# Designing a minibinder against a nucleotide excision repair endonuclease

A phenylalanine stands out on this surface of a nucleotide excision repair endonuclease from Oceanospirillales, set in a helix near tyrosines and glutamates. What should a 65-residue minibinder place against it? Every structure and outcome here is computed, and none comes from an experiment.

Target sequence: MESLEAIKREIESYHQNYRHSDLNPPNVSDIYNLFPKGELGGGENSWPSTWPNNGLPGVYFIFDEDLVLLYVGKAKNLGSRLSSYFKYASDRTCRVKDTSWRVKPHFLLTASVDRFFEAPSLEEYLIEKLQPSHNSIGVRG

Starting binder: MSDKLERIHAKSIISYFSPELEKGSPERLLYKFLYYYSKYVKPLKEEEVEKIFKELLEEWEKKYS

Modelled complex:
């Protein structure tokens, strides 16, 4: 879980160095599984349960099945943004809508901020520090 | 890093409140900028305020004219 630990560490560092000390730290969610094994499907933090930080502004992190970070993005509404990537298939499993992924998404997590205008600076910091493989040349943008 | 992130943050706040500029005046946008920047990032010095306000006016003039 080196990627998850790195994300938590860098969000804390961002908060300590670039955010006013009176604010609560960004709320980092638990990992969310897009493709749970059938018997465990529908559990907390698994497809098709509610998106973490649903309805809130912030940043999101997309991972492959080995928890390698693929992409960092931002949204005014994290739930709406995630729903634009991940849809129901006819059998109610998760279908990845965007075909530009070089490696299949499997996990995600989110971090909420208080106001959307905080997200661009946080996103830029995280992309620079974490170097997600799909962000380097705007593959997802 | 710090300089870059501060500029991104300032532009993000200005962009976020730009609909208020369309409904009001540049002074209202500046007030919102100063309030929210100081609340989320850090207080601004007088020199920084003058610089940001000048830059905001230049962007507004290019867009408006």
């Amino acid at each position: 879980m080196e990627s998850l630990e790195a994300i938590k560490r860098e969000i804390e560092s961002y908060h300590q160095n670039y955010r006013h000390s009176d604010l609560n730290p960004p709320n980092v969610s638990d990992i969310y599984n897009l493709f749970p094994k059938g018997e465990l499907g529908g559990g907390e933090n698994s497809w098709p349960s509610t998106w973490p930080n649903n309805g809130l502004p912030g940043v999101y992190f997309i991972f492959d099945e080995d928890l390698v970070l693929l992409y960092v993005g931002k949204a005014k509404n994290l739930g709406s943004r995630l729903s634009s990537y991940f849809k129901y298939a006819s059998d109610r499993t998760c279908r990845v809508k965007d075909t530009s992924w070089r490696v299949k998404p499997h996990f995600l997590l989110t971090a909420s901020v208080d106001r959307f205008f905080e997200a661009p600076s946080l996103e830029e910091y995280l992309i620079e520090k974490l170097q997600p493989s799909h962000n380097s040349i705007g593959v997802r943008g | 890093m710090s300089d870059k992130l501060e500029r991104i943050h300032a532009k993000s706040i200005i962009s976020y409140f730009s609909p208020e500029l369309e409904k009001g005046s540049p002074e209202r946008l500046l007030y919102k900028f100063l309030y929210y920047y100081s609340k989320y990032v850090k207080p601004l010095k007088e020199e920084e305020v003058e610089k940001i306000f000048k830059e905001l006016l230049e962007e507004w003039e290019k867009k408006y004219s």

Each step changes the reference, the best binder so far. Changed residues always belong to the binder, and the residues they touch belong to the target.

## Step 1

In helix 1, Lys4 forms a salt bridge with target Glu124, while Ser12 touches Pro120 and hydrogen-bonds to Phe117's backbone. Loop residue Val41 grazes Tyr18, Arg19 and His20. What does Lys4Arg/Ser12Asn/Val41Thr do?

Result: Predicted affinity falls, and no reliable pose emerges. Arginine keeps the charge, but asparagine may crowd the space beside Phe117.

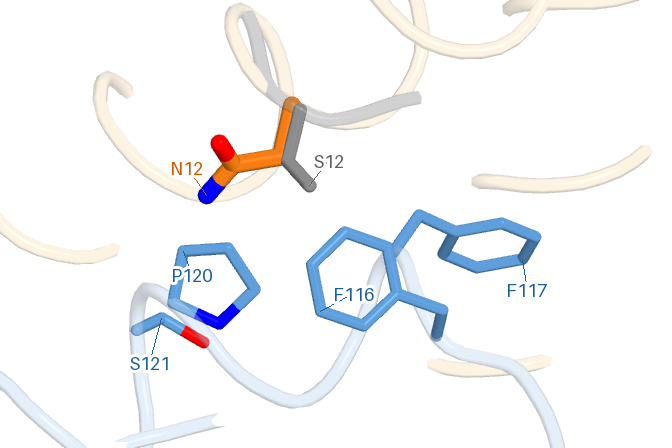
Ser12Asn near target Phe117 and Pro120, with the old side chain gray, the new one orange and target residues blue. Each close-up shows one of several predicted models, with close polar atoms joined by dashes; the description keeps to bonds found in a majority of the models.

## Step 2

Met1 rests on target Tyr125 and Glu128, Ile8 on Pro120, Ser121 and Glu124, and Phe17 on Phe117. How does Met1Leu/Ile8Val/Phe17Gly fare?

Result: The calculation disfavors it and leaves its placement uncertain. Valine offers less packing surface, and glycine may loosen helix 1.

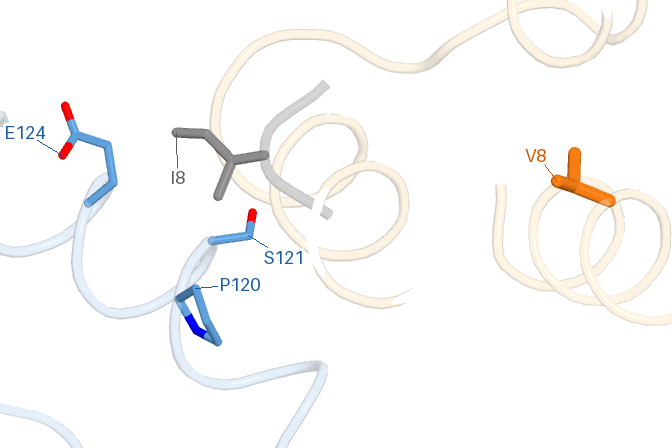
Ile8Val, overlaid on the reference pose, near target Pro120, Ser121 and Glu124.

## Step 3

Ile8 sits by target Pro120, and Ile13 against Phe117. What about Ile8Tyr/Ile13Leu?

Result: Predicted affinity falls sharply, without a dependable pose. Tyrosine may be too bulky here, though leucine's different branching could contribute.

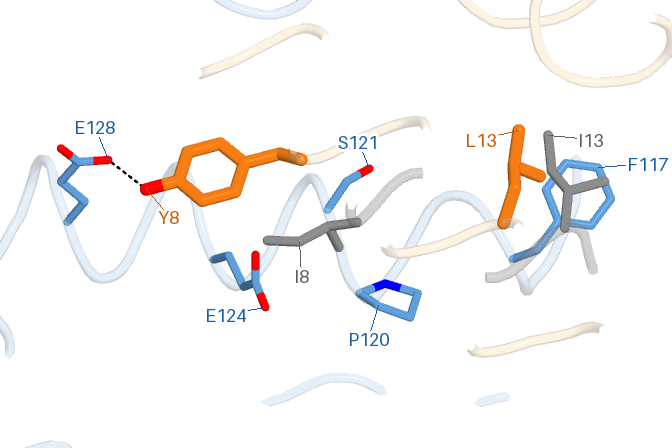
Ile8Tyr/Ile13Leu near target Phe117, Pro120 and Glu124.

## Step 4

Leu5 touches target Tyr18, Glu124 and Tyr125. Tyr40, in helix 2, bonds backbone to backbone with His20 and lies against Leu23, Asp114, Arg115, Phe117 and Glu118. With positions 4 and 41 also changing, where does Lys4Met/Leu5Phe/Tyr40Glu/Val41Thr lead?

Result: It is disfavored by the calculation, and the pose is unresolved. Replacing a broad ring with a negative charge near target acids is one plausible cause.

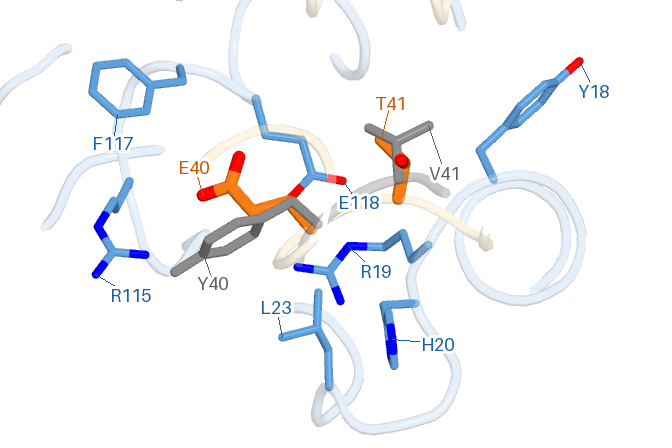
Tyr40Glu/Val41Thr near target His20, Arg115, Phe117 and Glu118.

## Step 5

In helix 1, Glu6 has no lasting contact and His9 touches target Ser121. What follows from Glu6Arg/His9Gln?

Result: Predicted affinity rises sharply, making this the reference. Arg6 lies on target Tyr18 and hydrogen-bonds to Asn17's backbone, while Gln9 bonds to Tyr18's backbone. These long hydrogen-bond donors probably help secure this stretch of the target, though their shares are unknown.

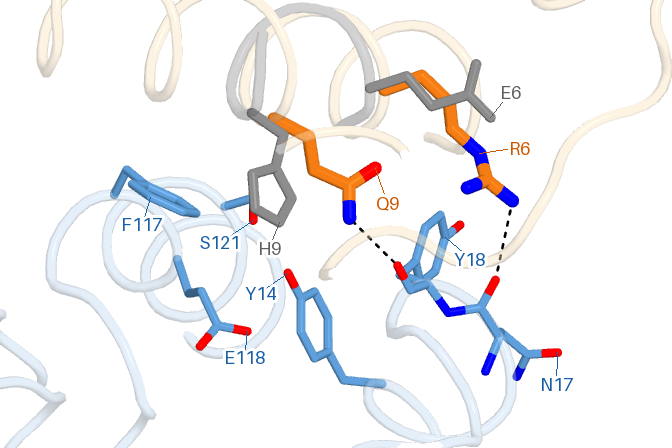
Glu6Arg/His9Gln near target Asn17, Tyr18 and Ser121.

## Step 6

Gln9 bonds to target Tyr18, which Ser2 only brushes. Lys39 skims His20 and Leu23. How will Ser2Ile/Gln9Asp/Lys39Ala compare?

Result: The calculation strongly disfavors it and finds no trustworthy pose. Aspartate cannot act as glutamine's donor, and its charge may be unwelcome near target Glu118.

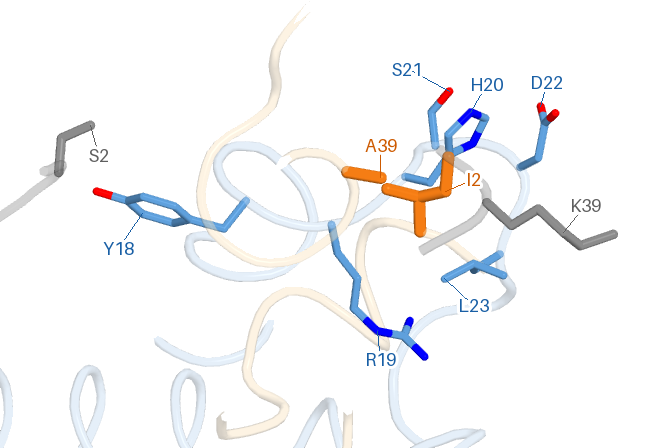
Ser2Ile/Lys39Ala, overlaid on the reference pose, near target Tyr18, His20 and Leu23.

## Step 7

Ser12, Phe17 and helix 2's Tyr36 all touch target Phe117. What happens with Ser12Asp/Phe17Trp/Tyr36Asn?

Result: Predicted affinity falls steeply, and the binder cannot be placed with confidence. Adding a charge and removing Tyr36's ring may spoil the greasy surroundings of Phe117.

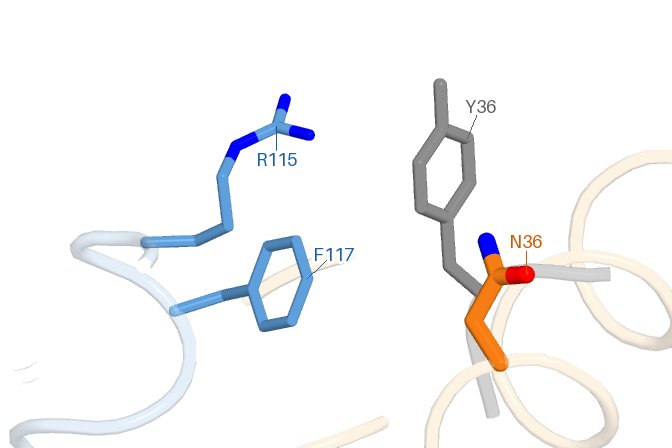
Tyr36Asn, overlaid on the reference pose, near target Arg115 and Phe117.

## Step 8

Ser2 grazes target Tyr18, and Leu5 meets Tyr18, Ser121, Glu124 and Tyr125. Leu34, in helix 2, has no steady partner. What is the effect of Ser2Glu/Leu5Ile/Leu34Lys?

Result: The calculation favors it, and it becomes the reference. Glu2 and Gln9 now rest on target Tyr18, Ile5 keeps both tyrosines, and Tyr40 bonds to Arg115. Fuller coverage of Tyr18 may outweigh the loss of Arg6's hydrogen bond and the Ser121 contact at position 5.

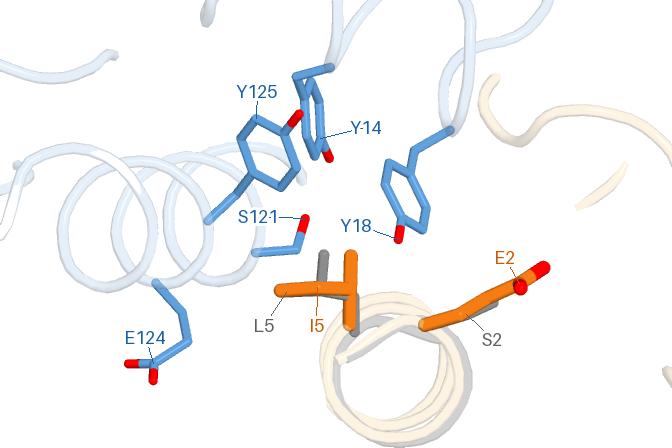
Ser2Glu/Leu5Ile near target Tyr18, Glu124 and Tyr125.

## Step 9

Ile5 spans target Tyr18 and Tyr125, Ile8 covers Pro120, and Ser38 in helix 2 has a backbone hydrogen bond with His20. How does Ile5Val/Ile8Glu/Ser38Thr fare?

Result: Predicted affinity falls. Val5 trades target Glu124 and Tyr125 for Tyr14, Glu8 leaves Pro120, and Thr38 loses the bond. Glu8 also sits close to Glu124, where like charges probably repel.

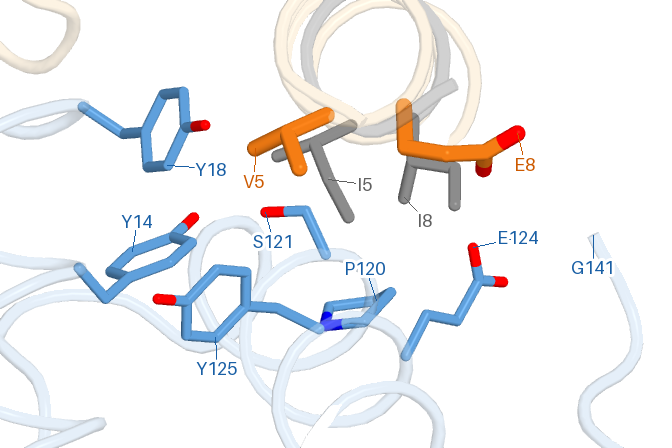
Ile5Val/Ile8Glu near target Tyr18, Pro120, Glu124 and Tyr125.

## Step 10

Glu2 and Gln9 contact target Tyr18, while Ile8 meets Pro120, Ser121 and Glu124. What does Glu2Asp/Ile8Leu/Gln9Tyr bring?

Result: Predicted affinity holds about level, so the reference stays. Leu8 keeps isoleucine's partners, and Tyr9 spreads across target Tyr14, Tyr18, Arg19, Phe117 and Ser121, bonding to Glu118. Those gains may be offset as Asp2 retreats and the backbone bonds at positions 9 and 38 vanish.

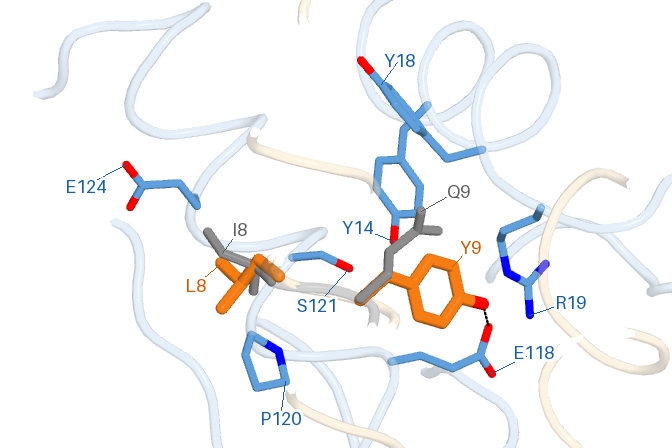
Ile8Leu/Gln9Tyr near target Tyr14, Tyr18, Glu118 and Pro120.

## Step 11

Tyr36 touches target Phe117, whereas Lys39 and Val41 only skim the region around His20. What about Tyr36His/Lys39Glu/Val41Ala?

Result: This variant is disfavored by the calculation. His36 loses target Phe117, suggesting that the larger ring matters. Glu39 and Ala41 remain marginal, but Ser38's bond and Gln9's packing on Tyr18 also disappear.

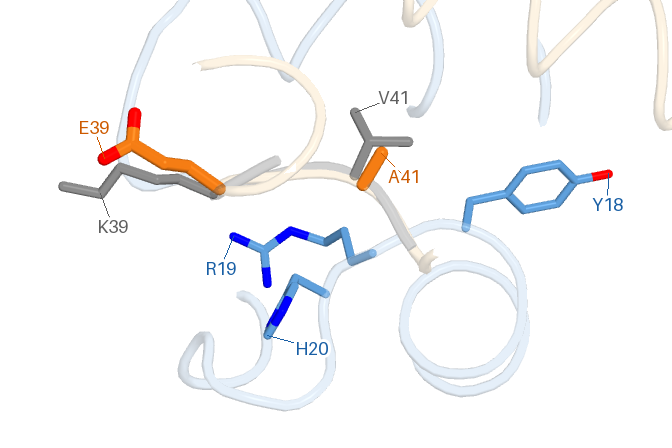
Lys39Glu/Val41Ala near target Tyr18, Arg19 and His20.

## Step 12

Ile13 and Tyr40 touch target Phe117. Loop residue Lys42 lies along Asn17 and Tyr18, bonding to the backbones of Gln16 and Tyr18. Where does Ile13Glu/Tyr40Asp/Lys42Met take us?

Result: Predicted affinity drops a long way, with no credible pose. Acids are likely poor neighbors for Phe117 at these positions, and methionine lacks lysine's donor group.

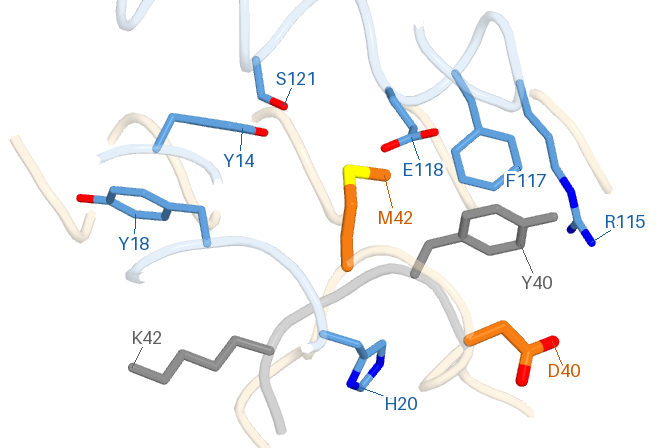
Tyr40Asp/Lys42Met near target Tyr18, His20, Arg115 and Phe117.

## Step 13

Ser15 and Glu22 in helix 1, Gly24 in a loop and Leu56 in helix 3 have no steady target contact. What comes of Ser15Asn/Glu22Lys/Gly24Leu/Leu56Ala?

Result: Predicted affinity rises, and all these changes carry forward. The new residues also stay off the target. Arg6 regains its bond to Asn17, but the contacts do not explain why.

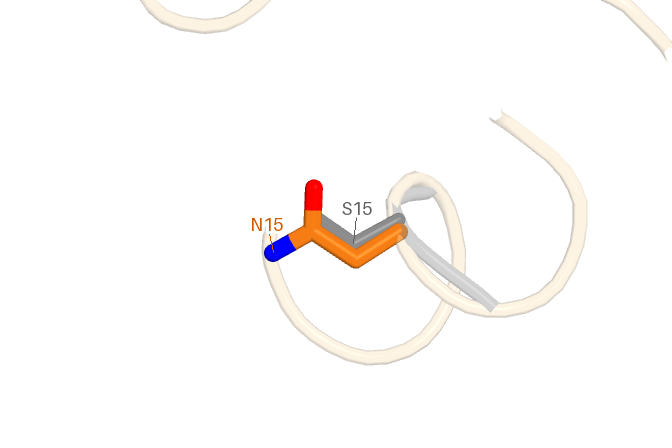
Ser15Asn, with no target residue near enough to draw.

## Step 14

Ser38 and Tyr40 bond to target His20, which Lys39 brushes. Tyr40 also bonds to Arg115, and Lys42 to Gln16 and Tyr18. How does Ser38Asn/Lys39Ala/Tyr40Met/Lys42Ile compare?

Result: It is heavily disfavored by the calculation. Met40 keeps its backbone bond and much of the packing but loses target Arg115, while Asn38 and Ile42 lose their hydrogen bonds. Packing alone appears insufficient here.

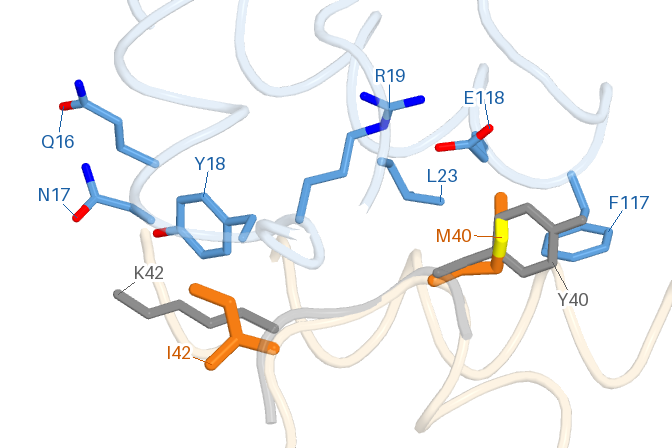
Tyr40Met/Lys42Ile near target Gln16, Tyr18, Phe117 and Glu118.

## Step 15

Lys4 now forms salt bridges with target Glu124 and Glu128. Phe17 and helix 2's Tyr37 have no stable partners in this reference. What does Lys4Met/Phe17Leu/Tyr37Phe do?

Result: Favored by the calculation, it takes over as the reference. Met4 rests on both glutamates, while Leu17 and Phe37 stay clear. Exposed salt bridges may be worth little here, although the other changes could supply the gain.

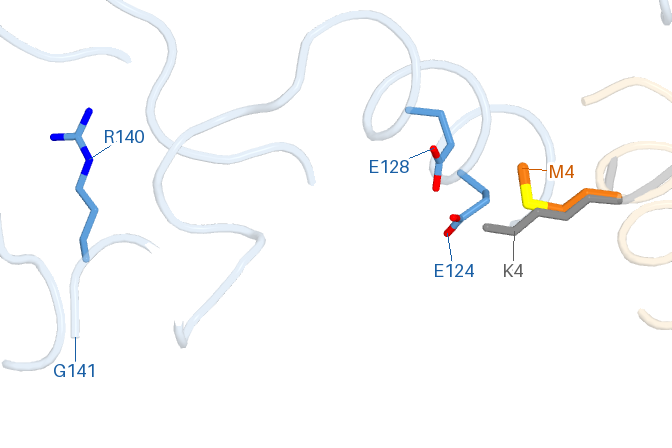
Lys4Met near target Glu124 and Glu128.

## Step 16

Glu2, Ile5 and Gln9 all engage target Tyr18, and Ile8 covers Pro120. What follows from Glu2Ser/Ile5Glu/Ile8Leu/Gln9Asn?

Result: Predicted affinity falls markedly. Ser2 and Asn9 lose target Tyr18, probably for lack of reach, and Leu8 leaves Pro120. Glu5 bonds to Ser121 but approaches Glu128, and that repulsion may explain why Met1 and Met4 shed contacts.

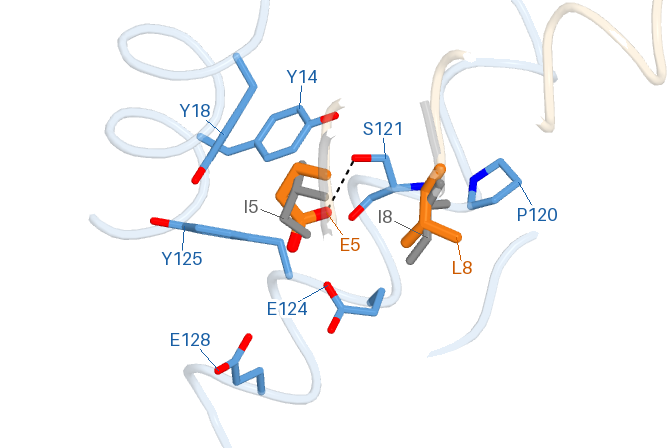
Ile5Glu/Ile8Leu near target Pro120, Ser121, Tyr125 and Glu128.

## Step 17

Met1 reaches target Tyr125, Glu128 and Lys129. Tyr16, in helix 1, touches Phe117 and bonds to Arg115, while Lys39 remains peripheral. How will Met1Leu/Tyr16Glu/Lys39Ala fare?

Result: The calculation disfavors it. Leu1 loses target Lys129, and Met4 loses Glu128. Glu16 still touches Phe117 and forms a salt bridge with Arg115, which apparently cannot offset the missing ring or methionine's reach.

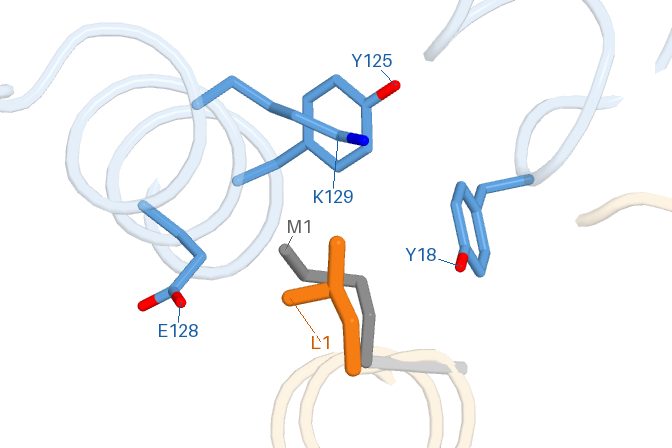
Met1Leu near target Tyr125, Glu128 and Lys129.

## Step 18

Ile5 lies against target Tyr18 and Tyr125, Tyr16 bonds to Arg115, and Lys42 bonds to Gln16 and Tyr18. What about Ile5Val/Tyr16Thr/Lys42Phe?

Result: Down goes the predicted affinity. Val5 adds target Tyr14, but Thr16 loses Arg115, Phe42 loses Gln16, and Arg6 lets go of Asn17 and Tyr18. The missing hydrogen bonds are a likely cost.

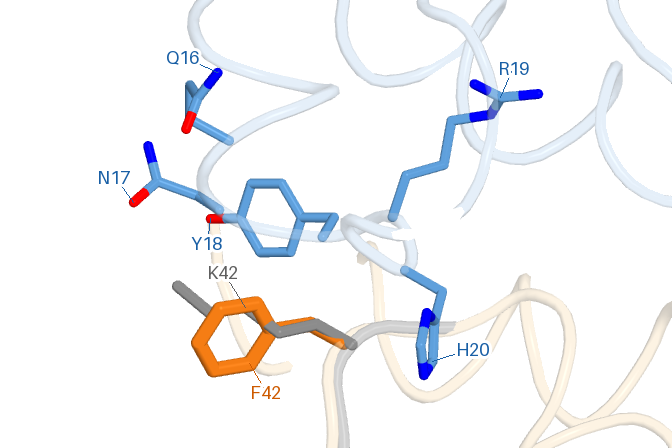
Lys42Phe near target Gln16, Asn17 and Tyr18.

## Step 19

Ser12 touches target Phe117, Ser38's backbone bonds to His20, and Trp60 in helix 3 has no steady contact. What is the effect of Ser12Gly/Ser38Tyr/Trp60Tyr?

Result: Predicted affinity is essentially unchanged, and the reference stands. Tyr38 keeps the backbone bond. Gly12 only grazes target Phe117, suggesting that serine's side chain contributes little.

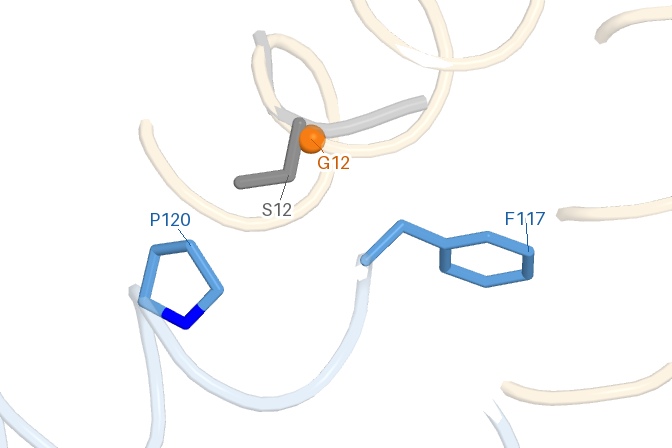
Ser12Gly near target Phe117 and Pro120.

## What this target wants

The best design comes from step 15 and includes the changes from steps 5, 8 and 13. Its interface is confidently modelled, and its predicted affinity is far above that of the start.

Final binder: MEDMIRRIQAKSIINYLSPELKKLSPERLLYKFKYYFSKYVKPLKEEEVEKIFKEALEEWEKKYS

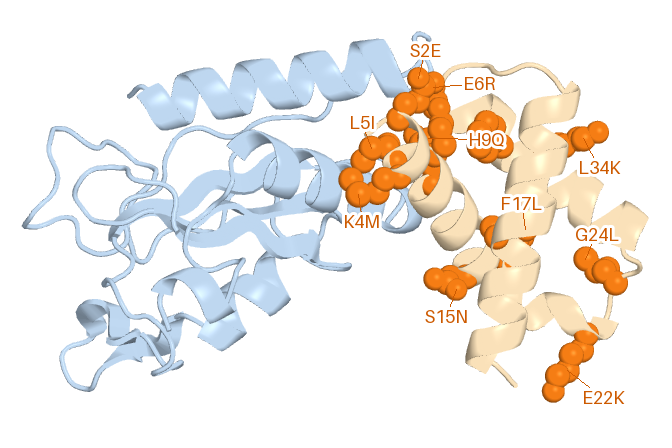
The final complex, with the target pale blue, the binder pale orange and side chains that differ from the start as orange spheres.

Because the changes came in groups, each preference is an inference. Around target Phe117, the predictions favor a small residue at binder position 12, isoleucine at 13 and tyrosines at 16, 36 and 40, with Tyr16 and Tyr40 also bonding to target Arg115.

Along target Gln16 to His20, they favor long polar side chains: the binder's Glu2, Arg6, Gln9 and Lys42, with tyrosine a possible alternative at 9. Backbone hydrogen bonds from binder positions 38, 40 and 42 complete this patch.

From target Pro120 to Lys129, they favor nonpolar packing from the binder's Met1, Met4, Ile5 and Ile8, even against charged residues.

The predictions argue against acids at binder positions 5, 8, 9, 12, 13, 16 and 40, a bulky ring at 8, shorter side chains at 5 or 9, and nonpolar replacements for Lys42.